# A helical minibinder against a phage tail assembly protein

The starting design is an 89-residue helical minibinder, set against a phage tail assembly protein from Thermodesulfobacteriales.

Target: MAERKVLAEFELSDGRRVRVFEGKARDLVEAQRMSRTPEEMPFGLLARLVEVDGKRLPAEDWAEMDLKSYMEISQRVFPLWGLAPEIPEGLSWPSPELPAGATAN

Starting design: SIEEIIFLAKMLKFIVSYYGFLGFYQMAVLTDDPKKKKKVVKVMKRTARKSRKVVKELKKLAKTEKQEKFVASAEKTLETMEEQIKELA

Folding the sequences together gives this model.
Amino acid sequence: MAERKVLAEFELSDGRRVRVFEGKARDLVEAQRMSRTPEEMPFGLLARLVEVDGKRLPAEDWAEMDLKSYMEISQRVFPLWGLAPEIPEGLSWPSPELPAGATAN
Amino acid sequence: SIEEIIFLAKMLKFIVSYYGFLGFYQMAVLTDDPKKKKKVVKVMKRTARKSRKVVKELKKLAKTEKQEKFVASAEKTLETMEEQIKELA
Repeated sequence: MAERKVLAEFELSDGRRVRVFEGKARDLVEAQRMSRTPEEMPFGLLARLVEVDGKRLPAEDWAEMDLKSYMEISQRVFPLWGLAPEIPEGLSWPSPELPAGATAN
Repeated sequence: SIEEIIFLAKMLKFIVSYYGFLGFYQMAVLTDDPKKKKKVVKVMKRTARKSRKVVKELKKLAKTEKQEKFVASAEKTLETMEEQIKELA
């Protein structure tokens, strides 16, 4: 539908392909509107601007995603939108090996 | 308004930062290597410092009751983050 610049494409450790689009201010507004709480806003923005295997997942699917995949995607994606710091190349982001739902919080 | 958009962006920046902090916290808890643990704790401290700056900015920008409630929740979250760092030190 809307033509958006592709900022990145990469592959998850499980082989799924991820495509990330450039965001606009209206995407923040819409992510807020679809979220019941502020904690859900990252999922709303991901649902608007990220494809997994060529599909845009609803925010609920992002919220239920396995932690490893979520961290792999989020650590690459949010810095591209200016919403997270870039990590020095000598350090890797964590790769927690926790079952879904085992995260404190 | 532009002010609402700025608040939303900073709010999201804090939430994303906190999720990253939790990931590092879990790594620090699970690692047996003291040198790796120290490096992870250093990243956690940096993340918490940046998160505190974001919350200070949010506090200055907050105008509505919803925004003020988020700031209060974020301030409590910062206290928890600092306690978690202390636990590992």

All structures and binding effects here are computed, not measured.

Helix 1 supplies most of the interface. Its I5 and L8 lie against the target helix bearing A25, V29 and Q32. Binder M11, L12, I15 and V16 cover a largely nonpolar surface that includes target P38, M41, P42, F78 and L83, and binder Y19 hydrogen-bonds to the backbone of target E39. Farther along, binder F24 and M27 meet the target loop around P94. From helix 3, F70 rests on target P38.

Each step mutates the reference, meaning the best design so far.

## Step 1: V41I

V41I leaves predicted binding essentially unchanged. Neither valine nor isoleucine makes a lasting target contact from this helix 2 position, so the extra carbon seems to have little to offer. The starting design remains the reference.

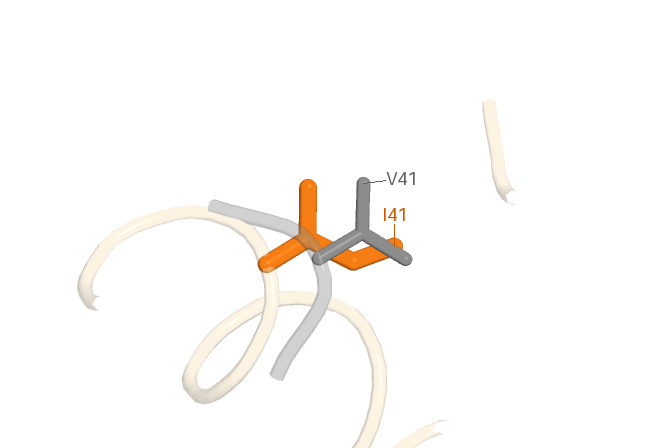
V41I, with the old side chain gray and the new one orange; target residues, blue elsewhere, are too distant to appear. In every panel, a dashed line is a polar contact in that particular model; some don't hold up in repeat predictions, and the text doesn't count them.

## Step 2: K13Y

K13Y is predicted to improve binding. The lysine on helix 1 only grazes target L83, whereas tyrosine lies against L83, A84 and P85. A broad aromatic ring probably suits this nonpolar loop better than a flexible, charged chain does. K13Y enters the reference.

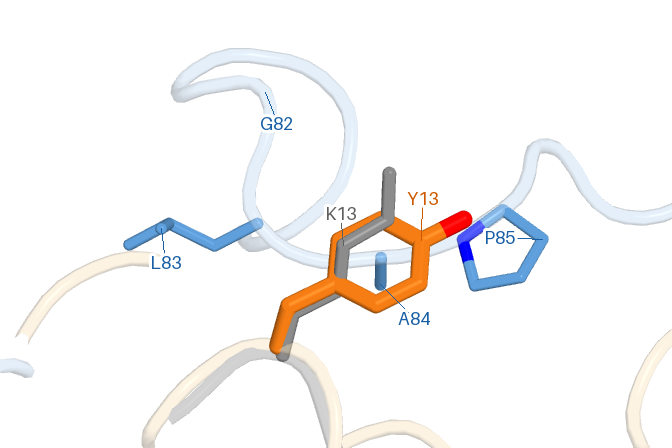
K13Y beside target G82, L83, A84 and P85.

## Step 3: M11L/K39T

M11L/K39T comes out behind in the prediction. Binder M11 fits against target P38 and M41, which the shorter, branched leucine scarcely reaches. On helix 2, T39 makes closer contact with target L91 than lysine does. Looser packing at position 11 may outweigh that gain, but the two effects cannot be separated. Neither mutation is kept.

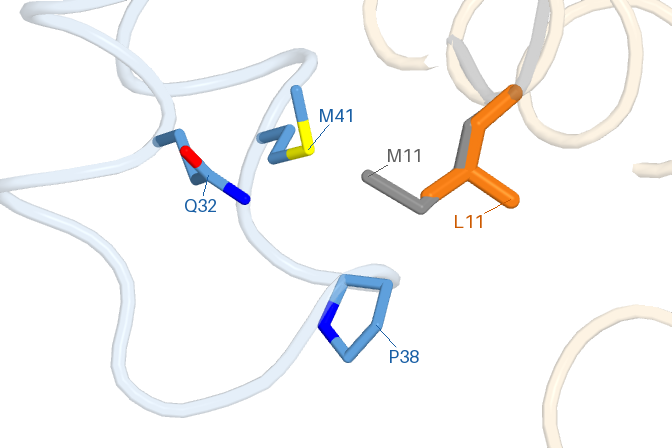
M11L with target Q32, P38 and M41.

## Step 4: L8S

With L8S, predicted binding is reduced. Leucine nestles among target V29, Q32 and M41, while serine offers a hydrogen bond to Q32. That bond, formed in competition with water, probably cannot repay the lost nonpolar contact. The binder keeps L8.

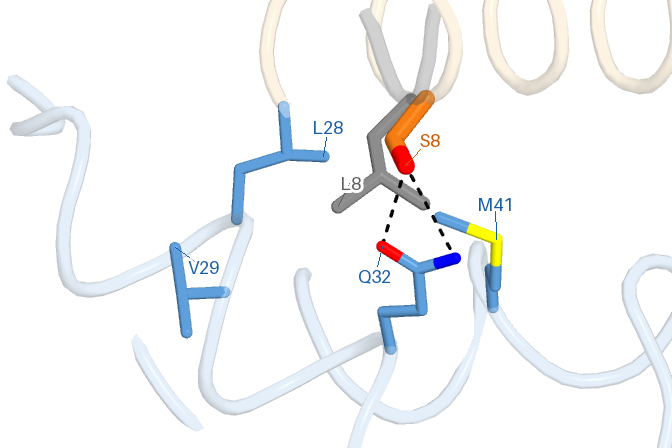
L8S among target L28, V29, Q32 and M41.

## Step 5: G20L/K39R

G20L/K39R is predicted to boost binding. Glycine hardly reaches target M71, but leucine extends from helix 1 to M71, S74 and Q75 on a target helix. Leucine also favors helical structure more than glycine does. Binder R39 lies along target L91 and hydrogen-bonds to the backbone of G90. Either mutation could be responsible, and both join the reference.

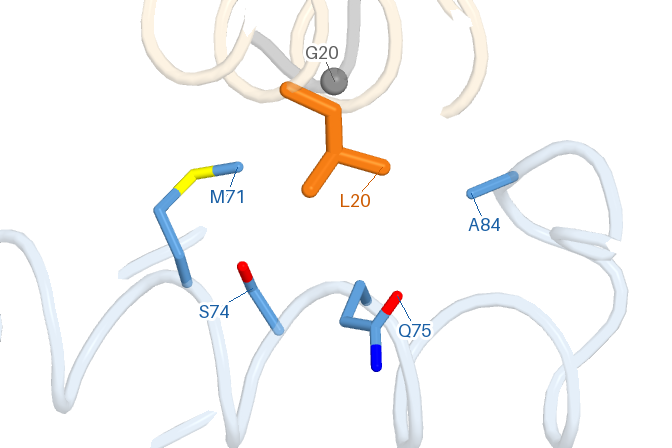
G20L facing target M71, S74, Q75 and A84.

## Step 6: R39K/F70M

R39K/F70M is computed to be unfavorable. Returning to lysine gives up the contacts with target G90 and L91. Binder M70 still meets target P38, but binder M11 loses its hold on P38 and M41. Weakening at either site could account for the result, and the reference stands.

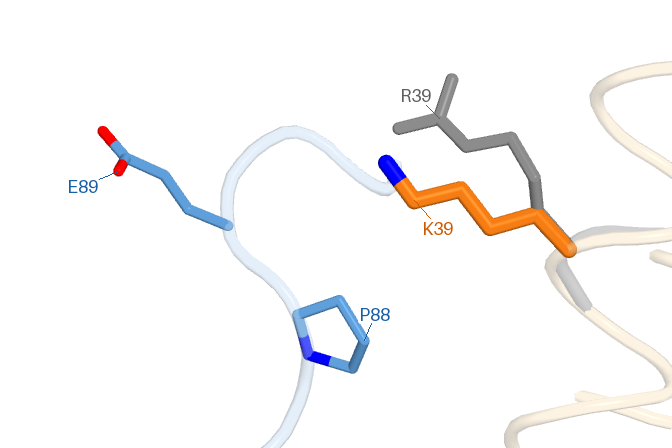
R39K near target P88 and E89, with the old binder overlaid on the new pose.

## Step 7: Q26D/F70V

Q26D/F70V is predicted to impair binding. Binder Q26 only brushes target L67, and aspartate has no stable contact. At position 70, valine retains little of the ring's contact with target P38. Aromatic rings stack well against proline, so this loss is a plausible cause, though the added charge may also matter. Both mutations are dropped.

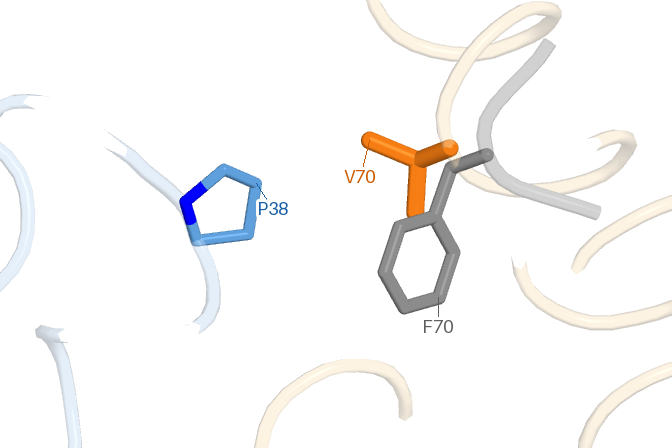
F70V next to target P38.

## Step 8: V16L

V16L comes out far behind in the prediction. Valine sits on target P42 and F78, and leucine additionally reaches L83 and A84. However, binder I15 loses target P42, and binder Y19 loses target E39. The larger side chain may be levering helix 1 out of position, so touching more of the target need not mean fitting it better. V16 stays.

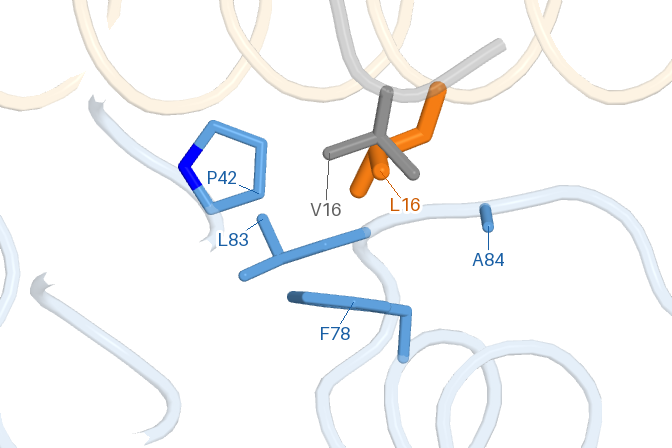
V16L among target P42, F78, L83 and A84.

## Step 9: Y13L/V16W

Predicted binding is sharply reduced by Y13L/V16W. No reliable bound arrangement emerges, so the new contacts cannot be interpreted. Crowding by tryptophan would agree with step 8, although removing the Y13 ring may contribute. The reference is unchanged.

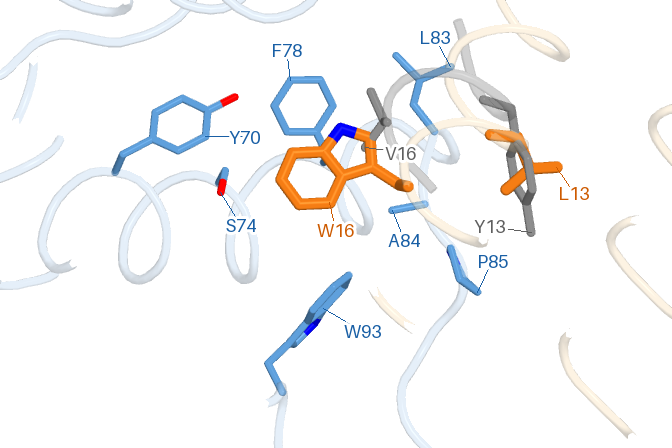
Y13L/V16W with target Y70, S74, F78, L83, A84, P85 and W93.

## Step 10: Y19S

Y19S comes out about level in the prediction. Tyrosine hydrogen-bonds to the backbone of target E39 and lies against E39, P42 and F43, while serine merely skims target M71. Those tyrosine contacts look substantial but apparently bring little net benefit. The reference keeps Y19.

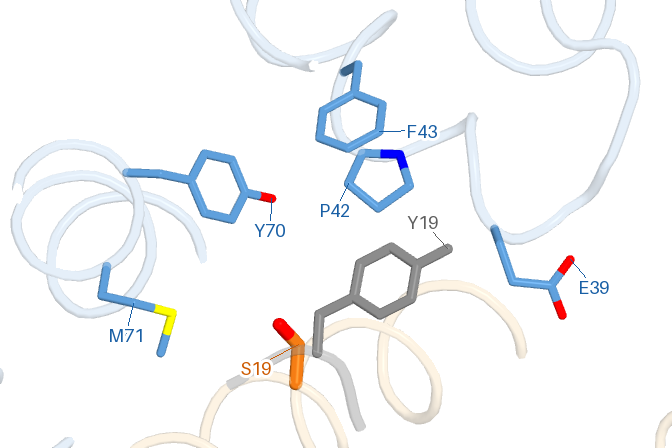
Y19S with target E39, P42, F43, Y70 and M71.

## Step 11: M11R

M11R is computed to be favorable. Methionine contacts target P38 and M41, and arginine keeps only P38, presumably through its long hydrocarbon stem. The contacts do not explain the gain. M11R is carried forward.

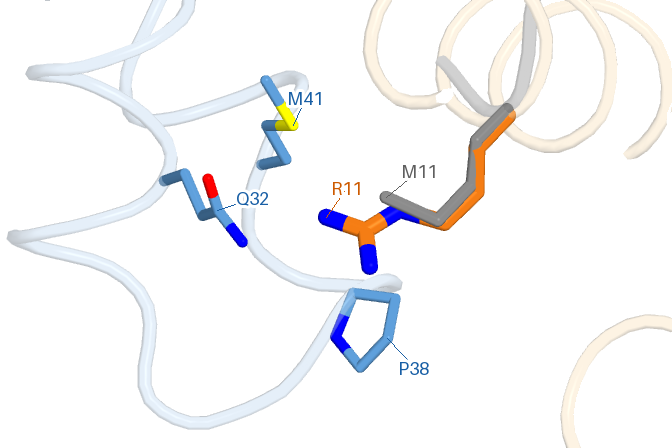
M11R beside target Q32, P38 and M41.

## Step 12: V16I

V16I is predicted to diminish binding greatly. Isoleucine touches target P42 and F78 as valine does, but its neighbors suffer: binder Y19 loses its hydrogen bond to target E39 and its contact with P42, and binder L20 parts from target M71. As with leucine, one extra carbon seems enough to disturb how the helix sits. Valine is retained.

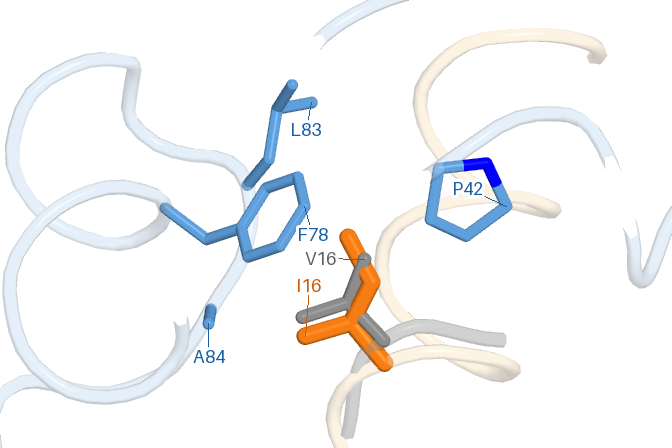
V16I among target P42, F78, L83 and A84.

## Step 13: Y13F/K36L

Y13F/K36L falls behind the reference in the prediction. Phenylalanine preserves the ring's contacts with target L83, A84 and P85, and L36 on helix 2 gains only a glancing contact with target L91. Elsewhere, binder L20 loses target M71 and S74. The missing hydroxyl, the missing lysine charge or both could be responsible. Neither mutation is adopted.

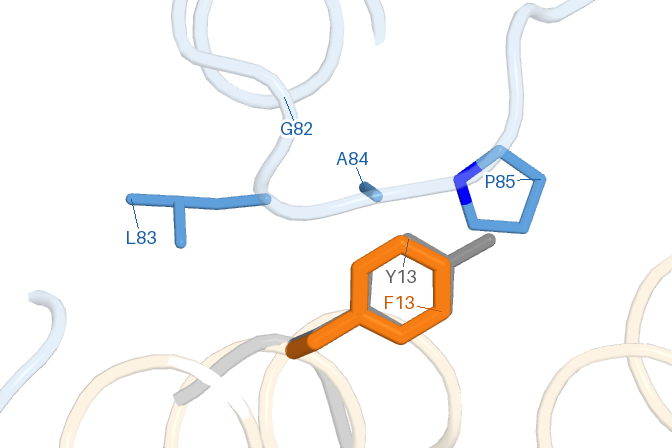
Y13F against target G82, L83, A84 and P85.

## Step 14: L8Y/Y13W

L8Y/Y13W is computed to be strongly unfavorable. In the reference, binder L8 meets target Q32 and binder Y13 covers the target loop from L83 to P85. With both enlarged, the binder cannot be placed on the target with confidence. Excess bulk at either site is a possible reason, and the pair is discarded.

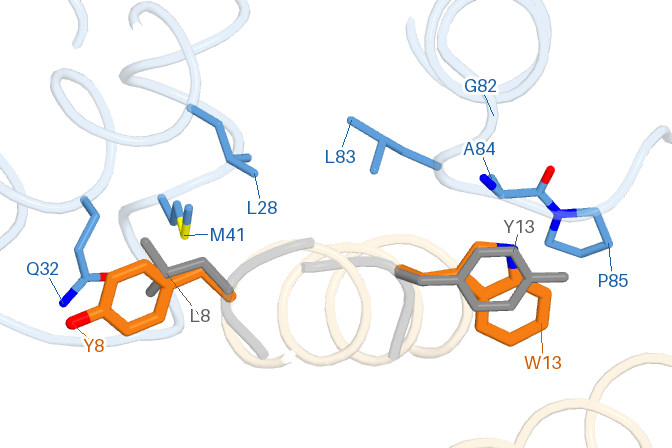
L8Y/Y13W with target L28, Q32, M41 and the loop from G82 to P85.

## Step 15: L8F

L8F alone is predicted to impair binding severely. Leucine and phenylalanine both contact target Q32, so the contacts reveal no clear cause. A rigid ring may fit poorly against this target helix, which would also be consistent with step 14. L8 remains.

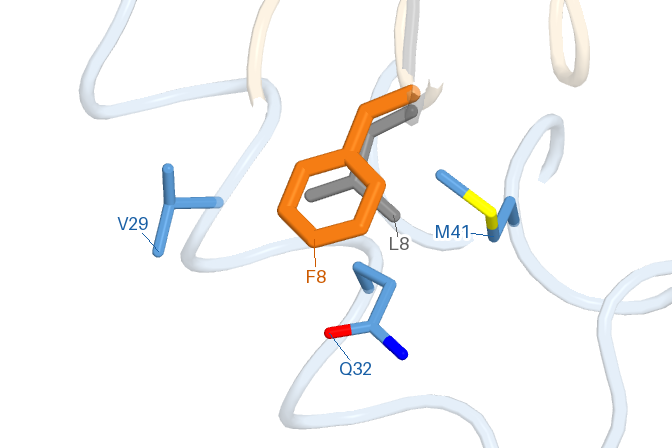
L8F near target V29, Q32 and M41.

## Step 16: Y19Q/R46K

Y19Q/R46K comes out ahead in the prediction. Binder position 19 changes partners, leaving target E39 and P42 to rest against target Y70 and hydrogen-bond with it. On helix 2, lysine preserves arginine's hydrogen bond to the backbone of target E86. Glutamine's amide, which can both donate and accept hydrogen bonds, offers a plausible explanation, but neither mutation is tested alone. Both are kept.

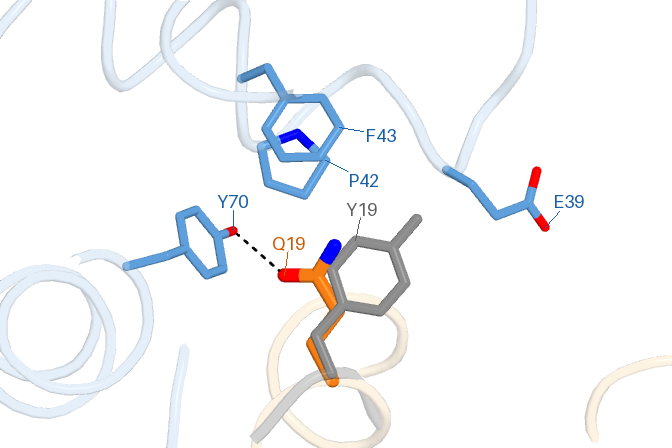
Y19Q with target E39, P42, F43 and Y70.

## The final design: M11R/K13Y/Y19Q/G20L/K39R/R46K

The design from step 16 is the best overall. It comes out far ahead of the start in the prediction, and its interface is modelled with confidence.

Final sequence: SIEEIIFLAKRLYFIVSYQLFLGFYQMAVLTDDPKKKKRVVKVMKKTARKSRKVVKELKKLAKTEKQEKFVASAEKTLETMEEQIKELA

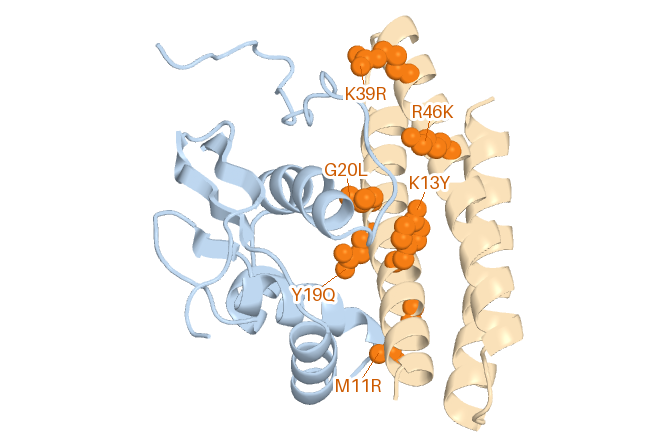
The final complex, with the target pale blue, the binder pale orange and side chains that differ from the start as orange spheres.

## What this target wants from a binder

The predictions favor a closely fitted nonpolar face on helix 1, with L12, I15 and V16 covering the surface around target P42 and L8 beside target Q32. Size matters here. At position 16, even leucine or isoleucine carries a large predicted penalty. At position 8, leucine is favored over small, polar serine and especially over an aromatic ring.

Around this core, the predictions favor tyrosine at binder position 13, against the target loop from G82 to P85, and arginine at 11, beside target P38. With support only from paired mutations, they also favor leucine at 20 against target M71, S74 and Q75, glutamine at 19 toward target Y70, and phenylalanine at 70 on target P38. On helix 2, the favored design uses long, basic side chains, K36, R39 and K46, to hydrogen-bond to the target backbone at S92, E89 and E86, respectively.

Overall, the predictions favor adding contact where the binder barely reaches the target, and avoiding extra bulk at positions 8 and 16, where it already fits.